Side-chain swaps in a minibinder against a halobacterial ABM domain-containing protein

The binder covers a surface of β-strands and adjoining loops on its target, an ABM domain-containing protein from Halobacteria. The binder is a helical miniprotein of 63 residues that meets this surface mainly through its second and third helices. All structures and binding outcomes described here come from computation, and none has been measured.

Target sequence, possibly one domain of the full protein: MADVVLLKQRVEPGKTDQLREWMAELRSRRDEAVETLQHEGLYTEASFVESRADGTFLLTFLEAEDIDRAFEAYESSTHELDREHREVLDEVLADVQPERNIEVLAEVQPERNIELLYQVTNPERP

Starting binder sequence: SNKDIKRLRKLLKQLLKEKDKNVQLKIFLIQFSINMKIDQSHPDVQEIIRELLDWLIDFADKK

Computed backbone of the complex, before any changes:
């Protein structure tokens, strides 16, 4: 049985282009990304940027057999991609706790623009 | 609940018809918000999640 989570994190003003560049780097290093996904026990990861009047946000969808174990594996990972990923996110994201399991309201806010930045799926996903 | 599963199926149909990428992504995210509130072990929910993930992979390939 798989768990899913949707995370929301504020992007520091002026750092959105750096985030986009990193996501492009992830897309270019797909084999490494799949390796880290497998080591962390993730089935699917997708990252979106949401642009609003009150800020820019990174939305992250994760699917895993065990989300808490996946977070622990990511945070302790010595894989180069994961080290670089944590380093970039530490720089571009606001220093606050991520909102976990956010509710996306049915009402569409007019200024809300969403773009898919990155997606990877575990080839061994059941 | 069965009402939530019916809502998820309706949103999936809307997603598959939608042409505007921004609206597609909004519908996709709304569906996960609902999925996180219901029993994900339910077979119908698992089917919907698989169809959503198939859609996402195809959507990502088209960009």
């Amino acid at each position: 049985m798989a768990d899913v989570v949707l995370l929301k994190q504020r992007v520091e003003p002026g750092k959105t282009d750096q985030l986009r560049e990193w996501m492009a780097e992830l897309r270019s290093r797909r084999d490494e990304a799949v390796e880290t996904l497998q080591h962390e026990g993730l089935y699917t990861e997708a990252s979106f940027v949401e642009s609003r009047a009150d800020g820019t946000f990174l939305l992250t969808f994760l699917e895993a057999e065990d989300i808490d174990r996946a977070f622990e594996a990511y945070e302790s990972s010595t894989h180069e991609l994961d080290r670089e990923h944590r380093e970039v996110l530490d720089e571009v994201l606001a220093d606050v706790q991520p909102e976990r399991n956010i509710e996306v309201l049915a009402e569409v806010q007019p200024e809300r623009n969403i773009e898919l930045l990155y997606q990877v799926t575990n080839p061994e996903r059941p | 609940s069965n009402k939530d599963i019916k809502r998820l199926r309706k949103l999936l149909k809307q997603l598959l018809k939608e042409k505007d990428k921004n609206v597609q992504l909004k519908i996709f995210l709304i569906q996960f918000s609902i999925n996180m509130k219901i029993d994900q072990s339910h077979p119908d929910v698992q089917e919907i999640i698989r169809e959503l993930l198939d859609w996402l992979i195809d959507f990502a390939d088209k960009k």

Each variant is made from the working design, the best binder so far, and is compared with it. Swaps are always in the binder and carry forward only when the variant improves predicted binding.

Arg50→Tyr replaces a helix 3 arginine that hydrogen-bonds to the backbone of target Pro126 and lies near the like-charged target Arg125. This variant is predicted to keep about the same affinity. The tyrosine rests against Arg125, but the hydrogen bond goes, as does binder Leu53's contact with Arg125. Relief of charge repulsion may roughly offset these losses.

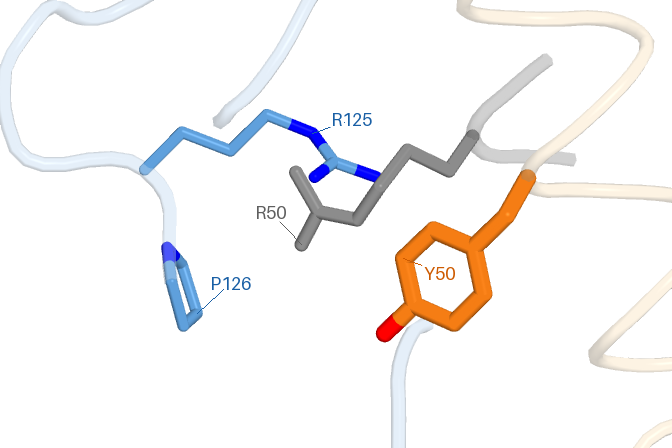
Arg50→Tyr beside target Arg125 and Pro126, with the old side chain gray, the new one orange and target residues blue. In every panel, a dashed line is a polar contact in that particular model; the text counts only contacts that most of the models share.

Asn22→Tyr alters a helix 2 residue that hydrogen-bonds to the backbone of target Ile114. With this swap, the modelled complex seems about as tightly bound. The ring lies against target Arg112 and Ile114, perhaps compensating for the missing hydrogen bond and for binder Lys26 losing its hold on Arg112.

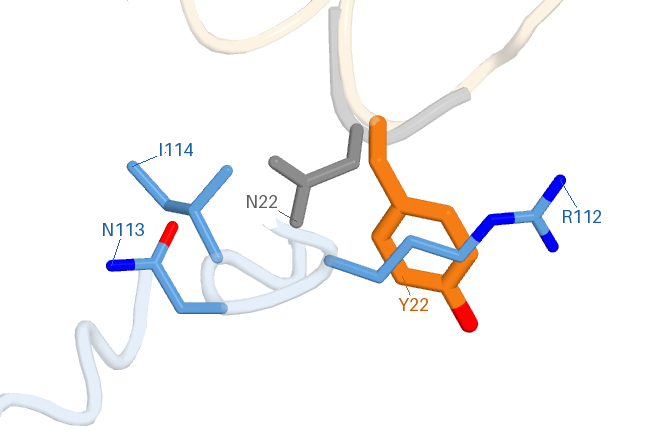
Asn22→Tyr with target Arg112, Asn113 and Ile114.

Ile30→Glu puts a charge where helix 2 touches target Val104 and Ala106. Relative to the working design, the predicted interaction is weaker. The variant has no reliable modelled placement, but a carboxylate would plausibly pay to shed water beside these nonpolar loop residues.

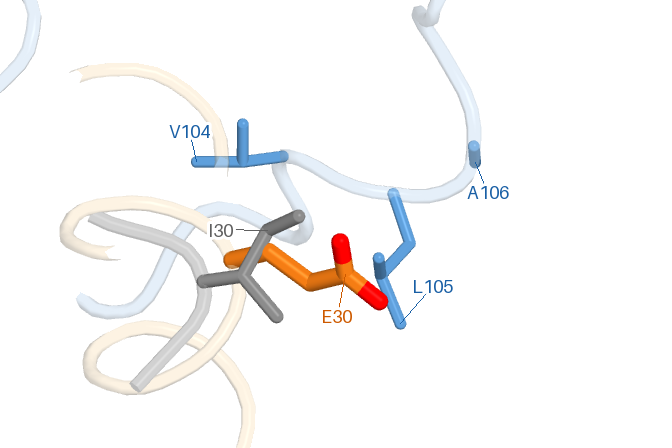
Ile30→Glu with target Val104, Leu105 and Ala106.

Leu25→Ala, Leu29→Trp and Ser41→Tyr come together. Both helix 2 leucines touch target Phe48 and Ile114, with Leu25 also reaching target Glu115 and Leu116, and Leu29 target Leu6 and Val104. Ser41, in a binder loop, meets target Met1. With these swaps, the binder is expected to hold the target less firmly. Its new contacts are uncertain. A cavity at position 25 or crowding at 29 could be responsible, but the swaps cannot be separated.

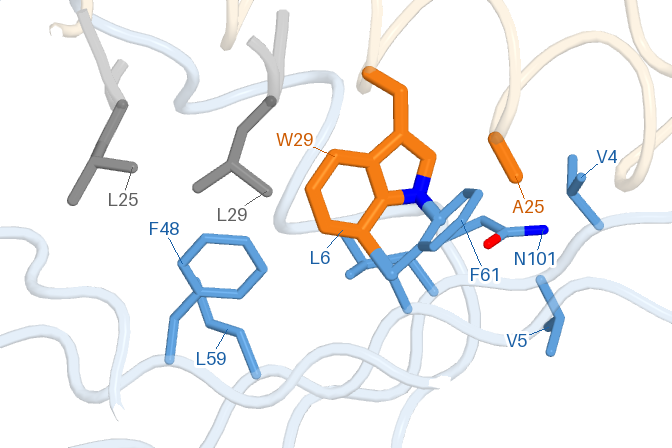
Leu29→Trp and Leu25→Ala near target Leu6, Phe48, Leu59 and Phe61.

Leu29→Phe alone changes the leucine seated among target Leu6, Phe48, Val104 and Ile114. The variant loses predicted affinity. No dependable binding geometry emerges, though the result suggests that this site suits a branched aliphatic chain better than a rigid ring, consistent with the tryptophan-containing variant.

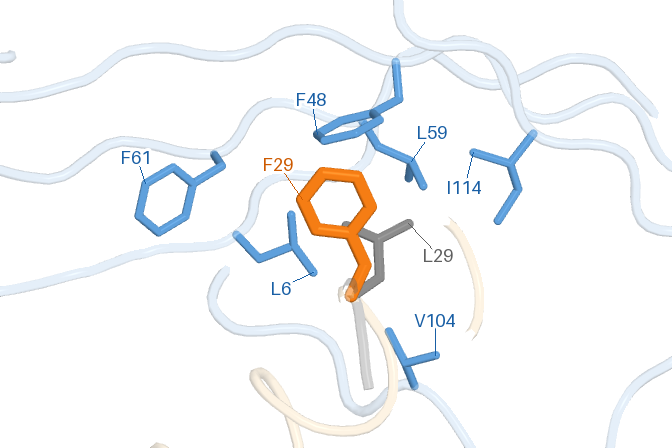
Leu29→Phe, overlaid on the working design's pose, among target Leu6, Phe48, Val104 and Ile114.

Leu25→Lys, Lys26→Leu and Ile30→Arg redistribute charge along helix 2. Leu25 sits by target Phe48 and Leu116, Ile30 by target Val104 and Ala106, and Lys26 touches target Val108 and Arg112, hydrogen-bonding to the latter's backbone. With these swaps, the computed complex seems more loosely bound. Its arrangement is unresolved, but placing charges against nonpolar patches is a possible cause.

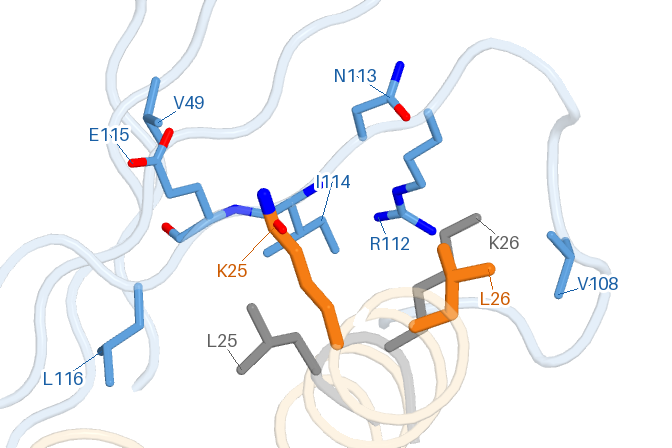
Leu25→Lys and Lys26→Leu, overlaid on the working design's pose, with target Val108, Arg112, Ile114 and Leu116.

Lys26→Tyr, Phe32→Leu and Met36→Arg change the same lysine and two later helix 2 residues. Phe32 touches target Phe61, and Met36 lies across target Val4, Val5, Leu6 and Asn101. Relative to the working design, the predicted interaction is neither clearly stronger nor weaker. None of the new side chains keeps a stable target contact, and binder Leu29, Ser33 and Ser41 also lose packing. The contacts do not explain this tolerance.

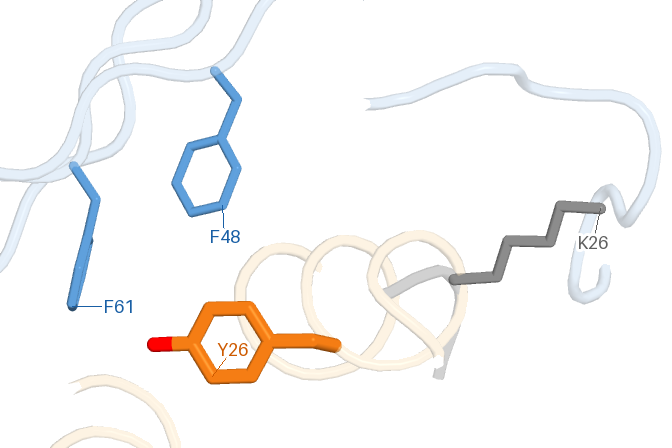
Lys26→Tyr with target Phe48 and Phe61, the earlier binder superimposed on the variant's pose.

Lys26→Arg, Phe32→Tyr and Gln40→Phe alter the residues facing target Arg112 and Phe61, plus a loop glutamine that only grazes target Ala2, Asp3 and Val4. With them, the binder is predicted to hold the target far less firmly. It cannot be placed reliably, so whether the added bulk or the new hydroxyl matters remains open.

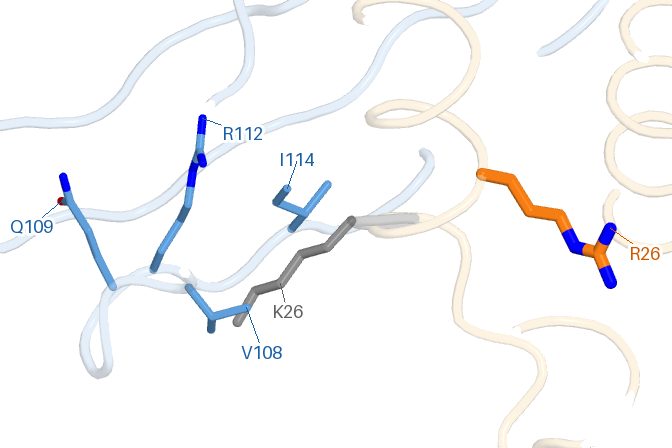
Lys26→Arg, overlaid on the working design's pose, with target Val108, Gln109, Arg112 and Ile114.

Phe32→Asn, Met36→Gln and Leu53→Lys make three nonpolar residues polar. The first two cover target Phe61 and the target strand around Val5, while Leu53 in helix 3 touches target Phe61, Glu63 and Arg125. The variant shows a large loss of predicted affinity. Its contacts cannot be assigned, but reduced hydrophobic cover over the strands is a reasonable explanation.

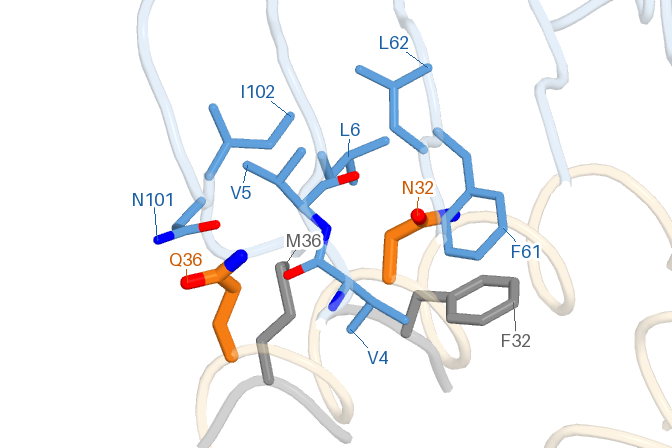
Met36→Gln and Phe32→Asn, overlaid on the working design's pose, with target Val4, Leu6, Phe61 and Asn101.

Lys26→Arg on its own keeps a positive charge beside target Val108 and Arg112. With it, the modelled complex seems about as tightly bound. The arginine touches target Arg112 and Ile114, but lacks the backbone hydrogen bond and approaches Arg112's like charge, so gains and costs may cancel. The earlier steep loss involving this swap therefore probably depends on Phe32→Tyr, Gln40→Phe or the combination.

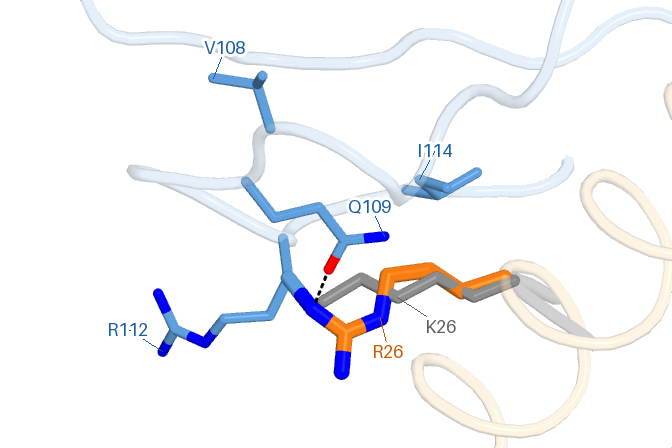
Lys26→Arg with target Val108, Gln109, Arg112 and Ile114.

Asn22→Ser shortens the residue bonded to the backbone of target Ile114. Relative to the working design, the computed interaction is weaker. The bound geometry is uncertain, but serine may be too short to keep the bond and too small to offer packing in its place, as tyrosine does.

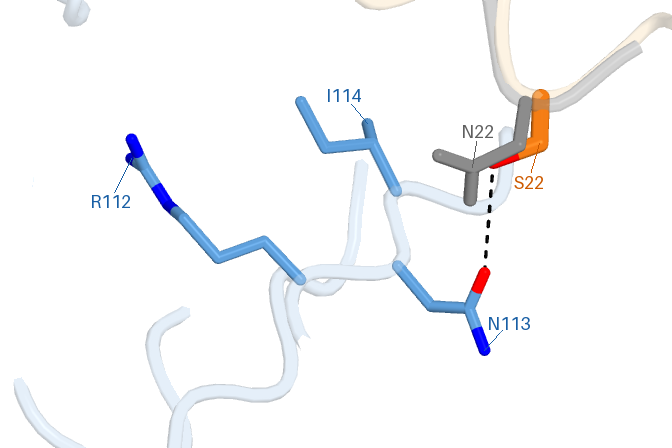
Asn22→Ser with target Arg112, Asn113 and Ile114.

Leu53→Arg replaces the helix 3 leucine beside target Phe61, Glu63 and Arg125. With it, the binder is predicted to hold the target more firmly, and this variant becomes the working design. Arg53 forms a salt bridge with Glu63, touches target Thr44 and takes over binder Arg50's hydrogen bond to the target Pro126 backbone. It also approaches the positive Arg125, which now pairs with binder Asp54. The new charge pairs probably outweigh that repulsion.

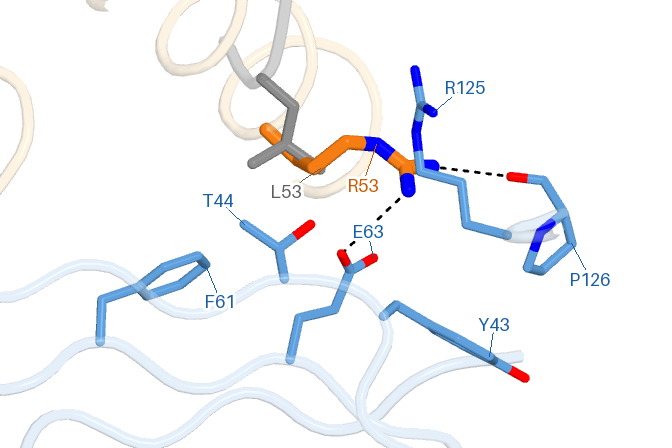
Leu53→Arg with target Thr44, Phe61, Glu63, Arg125 and Pro126.

Ala60→Ile enlarges a helix 3 residue that rests on target Gln119. The variant loses much of its predicted affinity. No trustworthy placement is available, but a β-branched side chain may not fit where the helix runs close to the target strand.

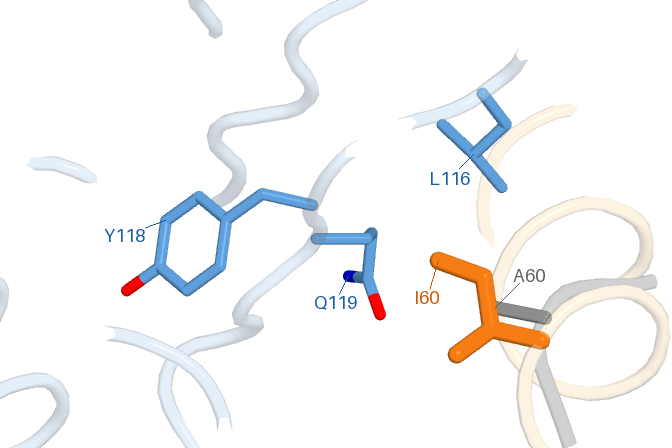
Ala60→Ile with target Leu116, Tyr118 and Gln119.

Lys26→His, Leu56→Tyr and Ile57→Tyr each introduce a ring. Lys26 now touches target Val108 and Ile114 and bonds to the Arg112 backbone. In helix 3, Leu56 meets target Phe48, Phe61 and Gln119, and Ile57 meets target Thr121. With these swaps, the modelled complex seems far more loosely bound. Its structure is uncertain. The tyrosines may crowd the strands, although no single swap can be blamed.

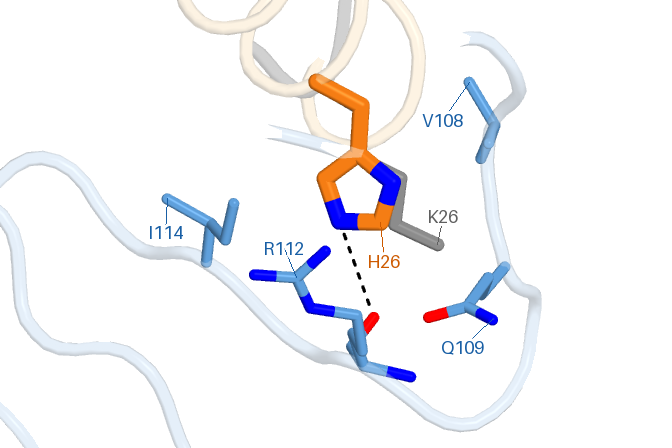
Lys26→His with target Val108, Gln109, Arg112 and Ile114.

Ile57→Asn makes the residue over target Thr121 polar. Relative to the working design, the predicted interaction is weaker. The asparagine keeps that contact and hydrogen-bonds to target Gln119 and Thr121, while binder Arg53 loses touch with target Thr44. The new bonds may merely replace bonds to water, failing to repay the loss of nonpolar surface.

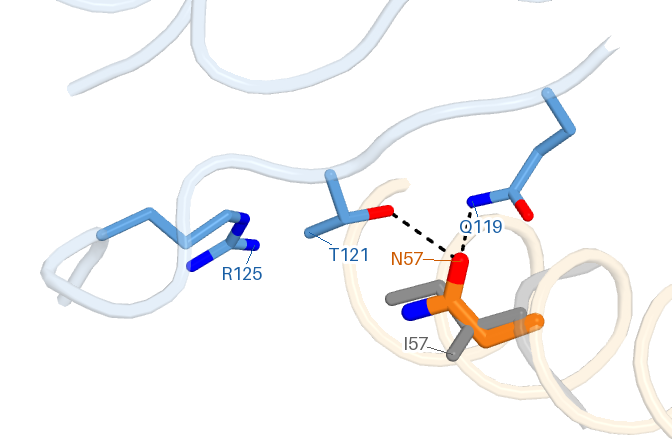
Ile57→Asn with target Gln119, Thr121 and Arg125.

Phe32→Val shrinks a helix 2 residue that now touches target Val4 and Phe61. With it, the binder is predicted to hold the target far more firmly, and the swap joins the working design. Valine keeps both partners. Binder Phe28 gains contact with target Phe61, binder Asn35 reaches target Val4, and binder Met36 shifts from target Asn101 to Arg100. The smaller nonpolar side chain seems to let neighboring residues settle onto the strands.

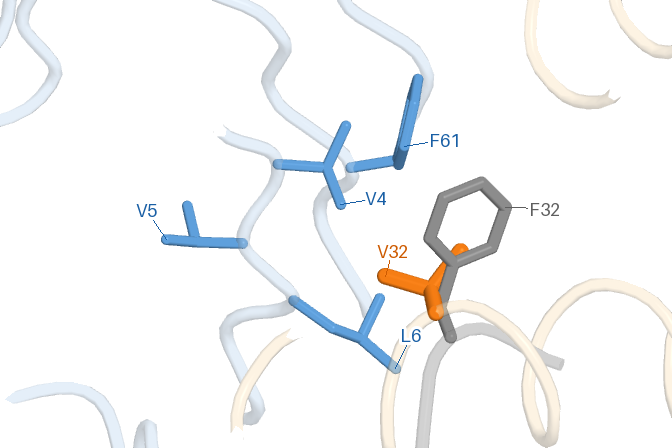
Phe32→Val with target Val4, Val5, Leu6 and Phe61.

Lys26→Gln removes the charge from a residue that at this stage touches only target Ile114. The variant roughly keeps its predicted affinity. Glutamine lies against target Leu105, Val108 and Ile114 and hydrogen-bonds to the backbones of target Gln109 and Arg112, while binder Val23 and Leu25 gain packing. These richer contacts do not account for the unchanged outcome.

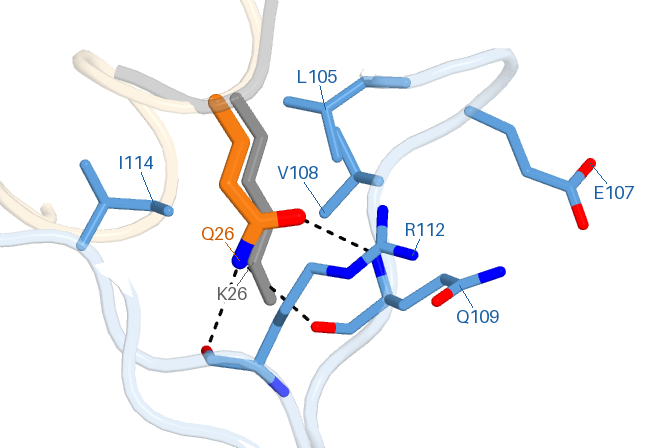
Lys26→Gln with target Leu105, Val108, Gln109, Arg112 and Ile114.

Lys26→Gln is next combined with Asn35→Ile and Leu56→Ile. Lys26 touches target Ile114, Asn35 in helix 2 touches target Val4, and Leu56 meets target Phe48, Phe61 and Gln119. With these swaps, the computed complex seems more tightly bound, and all three carry forward. Gln26 again bonds to the target loop's backbone, Ile35 gives Val4 a nonpolar partner, and Ile56 lies against target Phe48 and Leu116. Since Lys26→Gln alone is neutral, the gain probably needs one or both isoleucines, possibly acting with the glutamine.

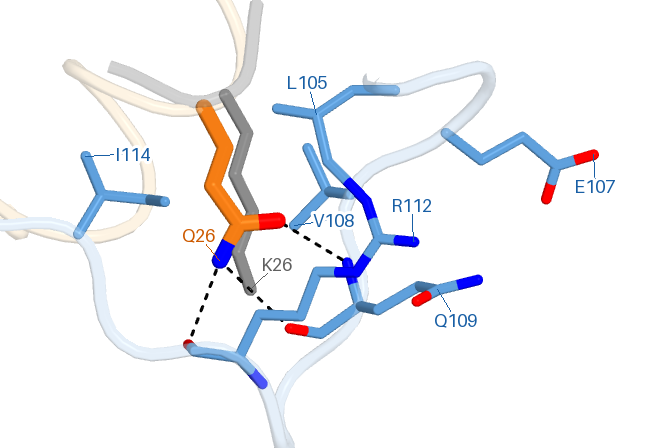
Lys26→Gln in the combined variant, with target Leu105, Val108, Gln109, Arg112 and Ile114.

Gln46→Gly removes a helix 3 side chain that touches target Met1 and hydrogen-bonds to the backbone of target Ala2. Relative to the working design, the predicted interaction is weaker. Glycine makes no lasting target contact, so the loss probably reflects release of the target's N-terminus, and perhaps a less stable helix.

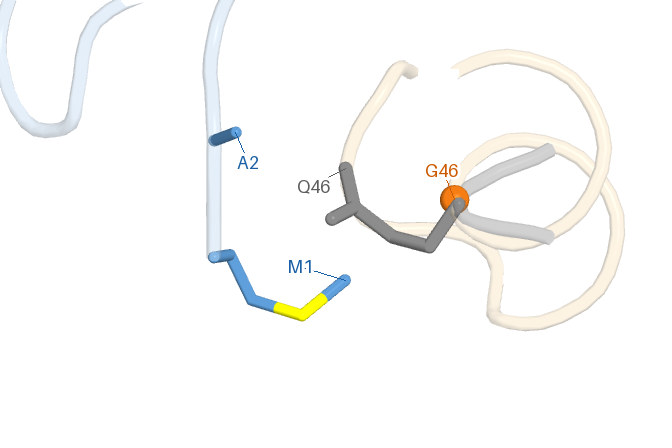
Gln46→Gly with target Met1 and Ala2.

The best design overall carries Lys26→Gln, Phe32→Val, Asn35→Ile, Leu53→Arg and Leu56→Ile. It is predicted to bind far more strongly than the start, and its interface is modelled with confidence.

Final binder sequence: SNKDIKRLRKLLKQLLKEKDKNVQLQIFLIQVSIIMKIDQSHPDVQEIIRELRDWIIDFADKK

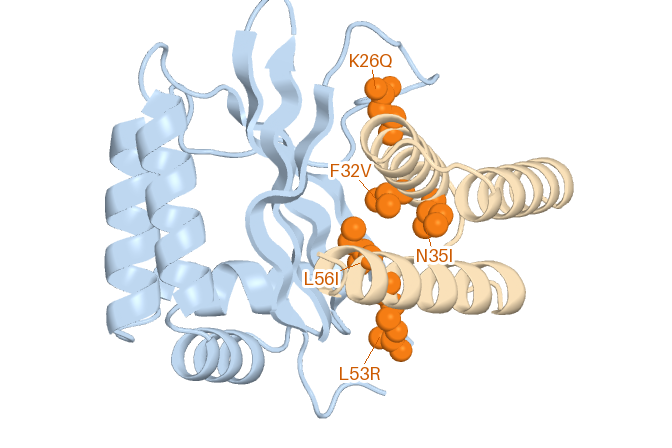
The whole final complex, with the target pale blue, the binder pale orange and side chains that differ from the start as orange spheres.

The predictions favor a closely fitted nonpolar face over target Val4, Leu6, Phe48, Phe61, Ile114 and Leu116. Binder Leu25, Phe28, Leu29, Val32, Ile35, Met36 and Ile56 supply it, while Ile30 covers the loop around target Ala106 and Ile57 covers target Thr121. Single swaps favor valine over phenylalanine at 32, leucine over phenylalanine at 29 and alanine over isoleucine at 60. The isoleucines at 35 and 56 are supported only as part of a group.

Around that face, the predictions favor an arginine at binder position 53 to pair with target Glu63, a glutamine at 46 to reach the target's N-terminus, and a residue at 22 that can bond to or lie against target Ile114. Binder positions 26 and 50 appear more tolerant. The changes to avoid, by the same predictions, are extra bulk at 29 or 60, a negative charge at 30, a small polar residue at 57, and shortened side chains at 22 or 46.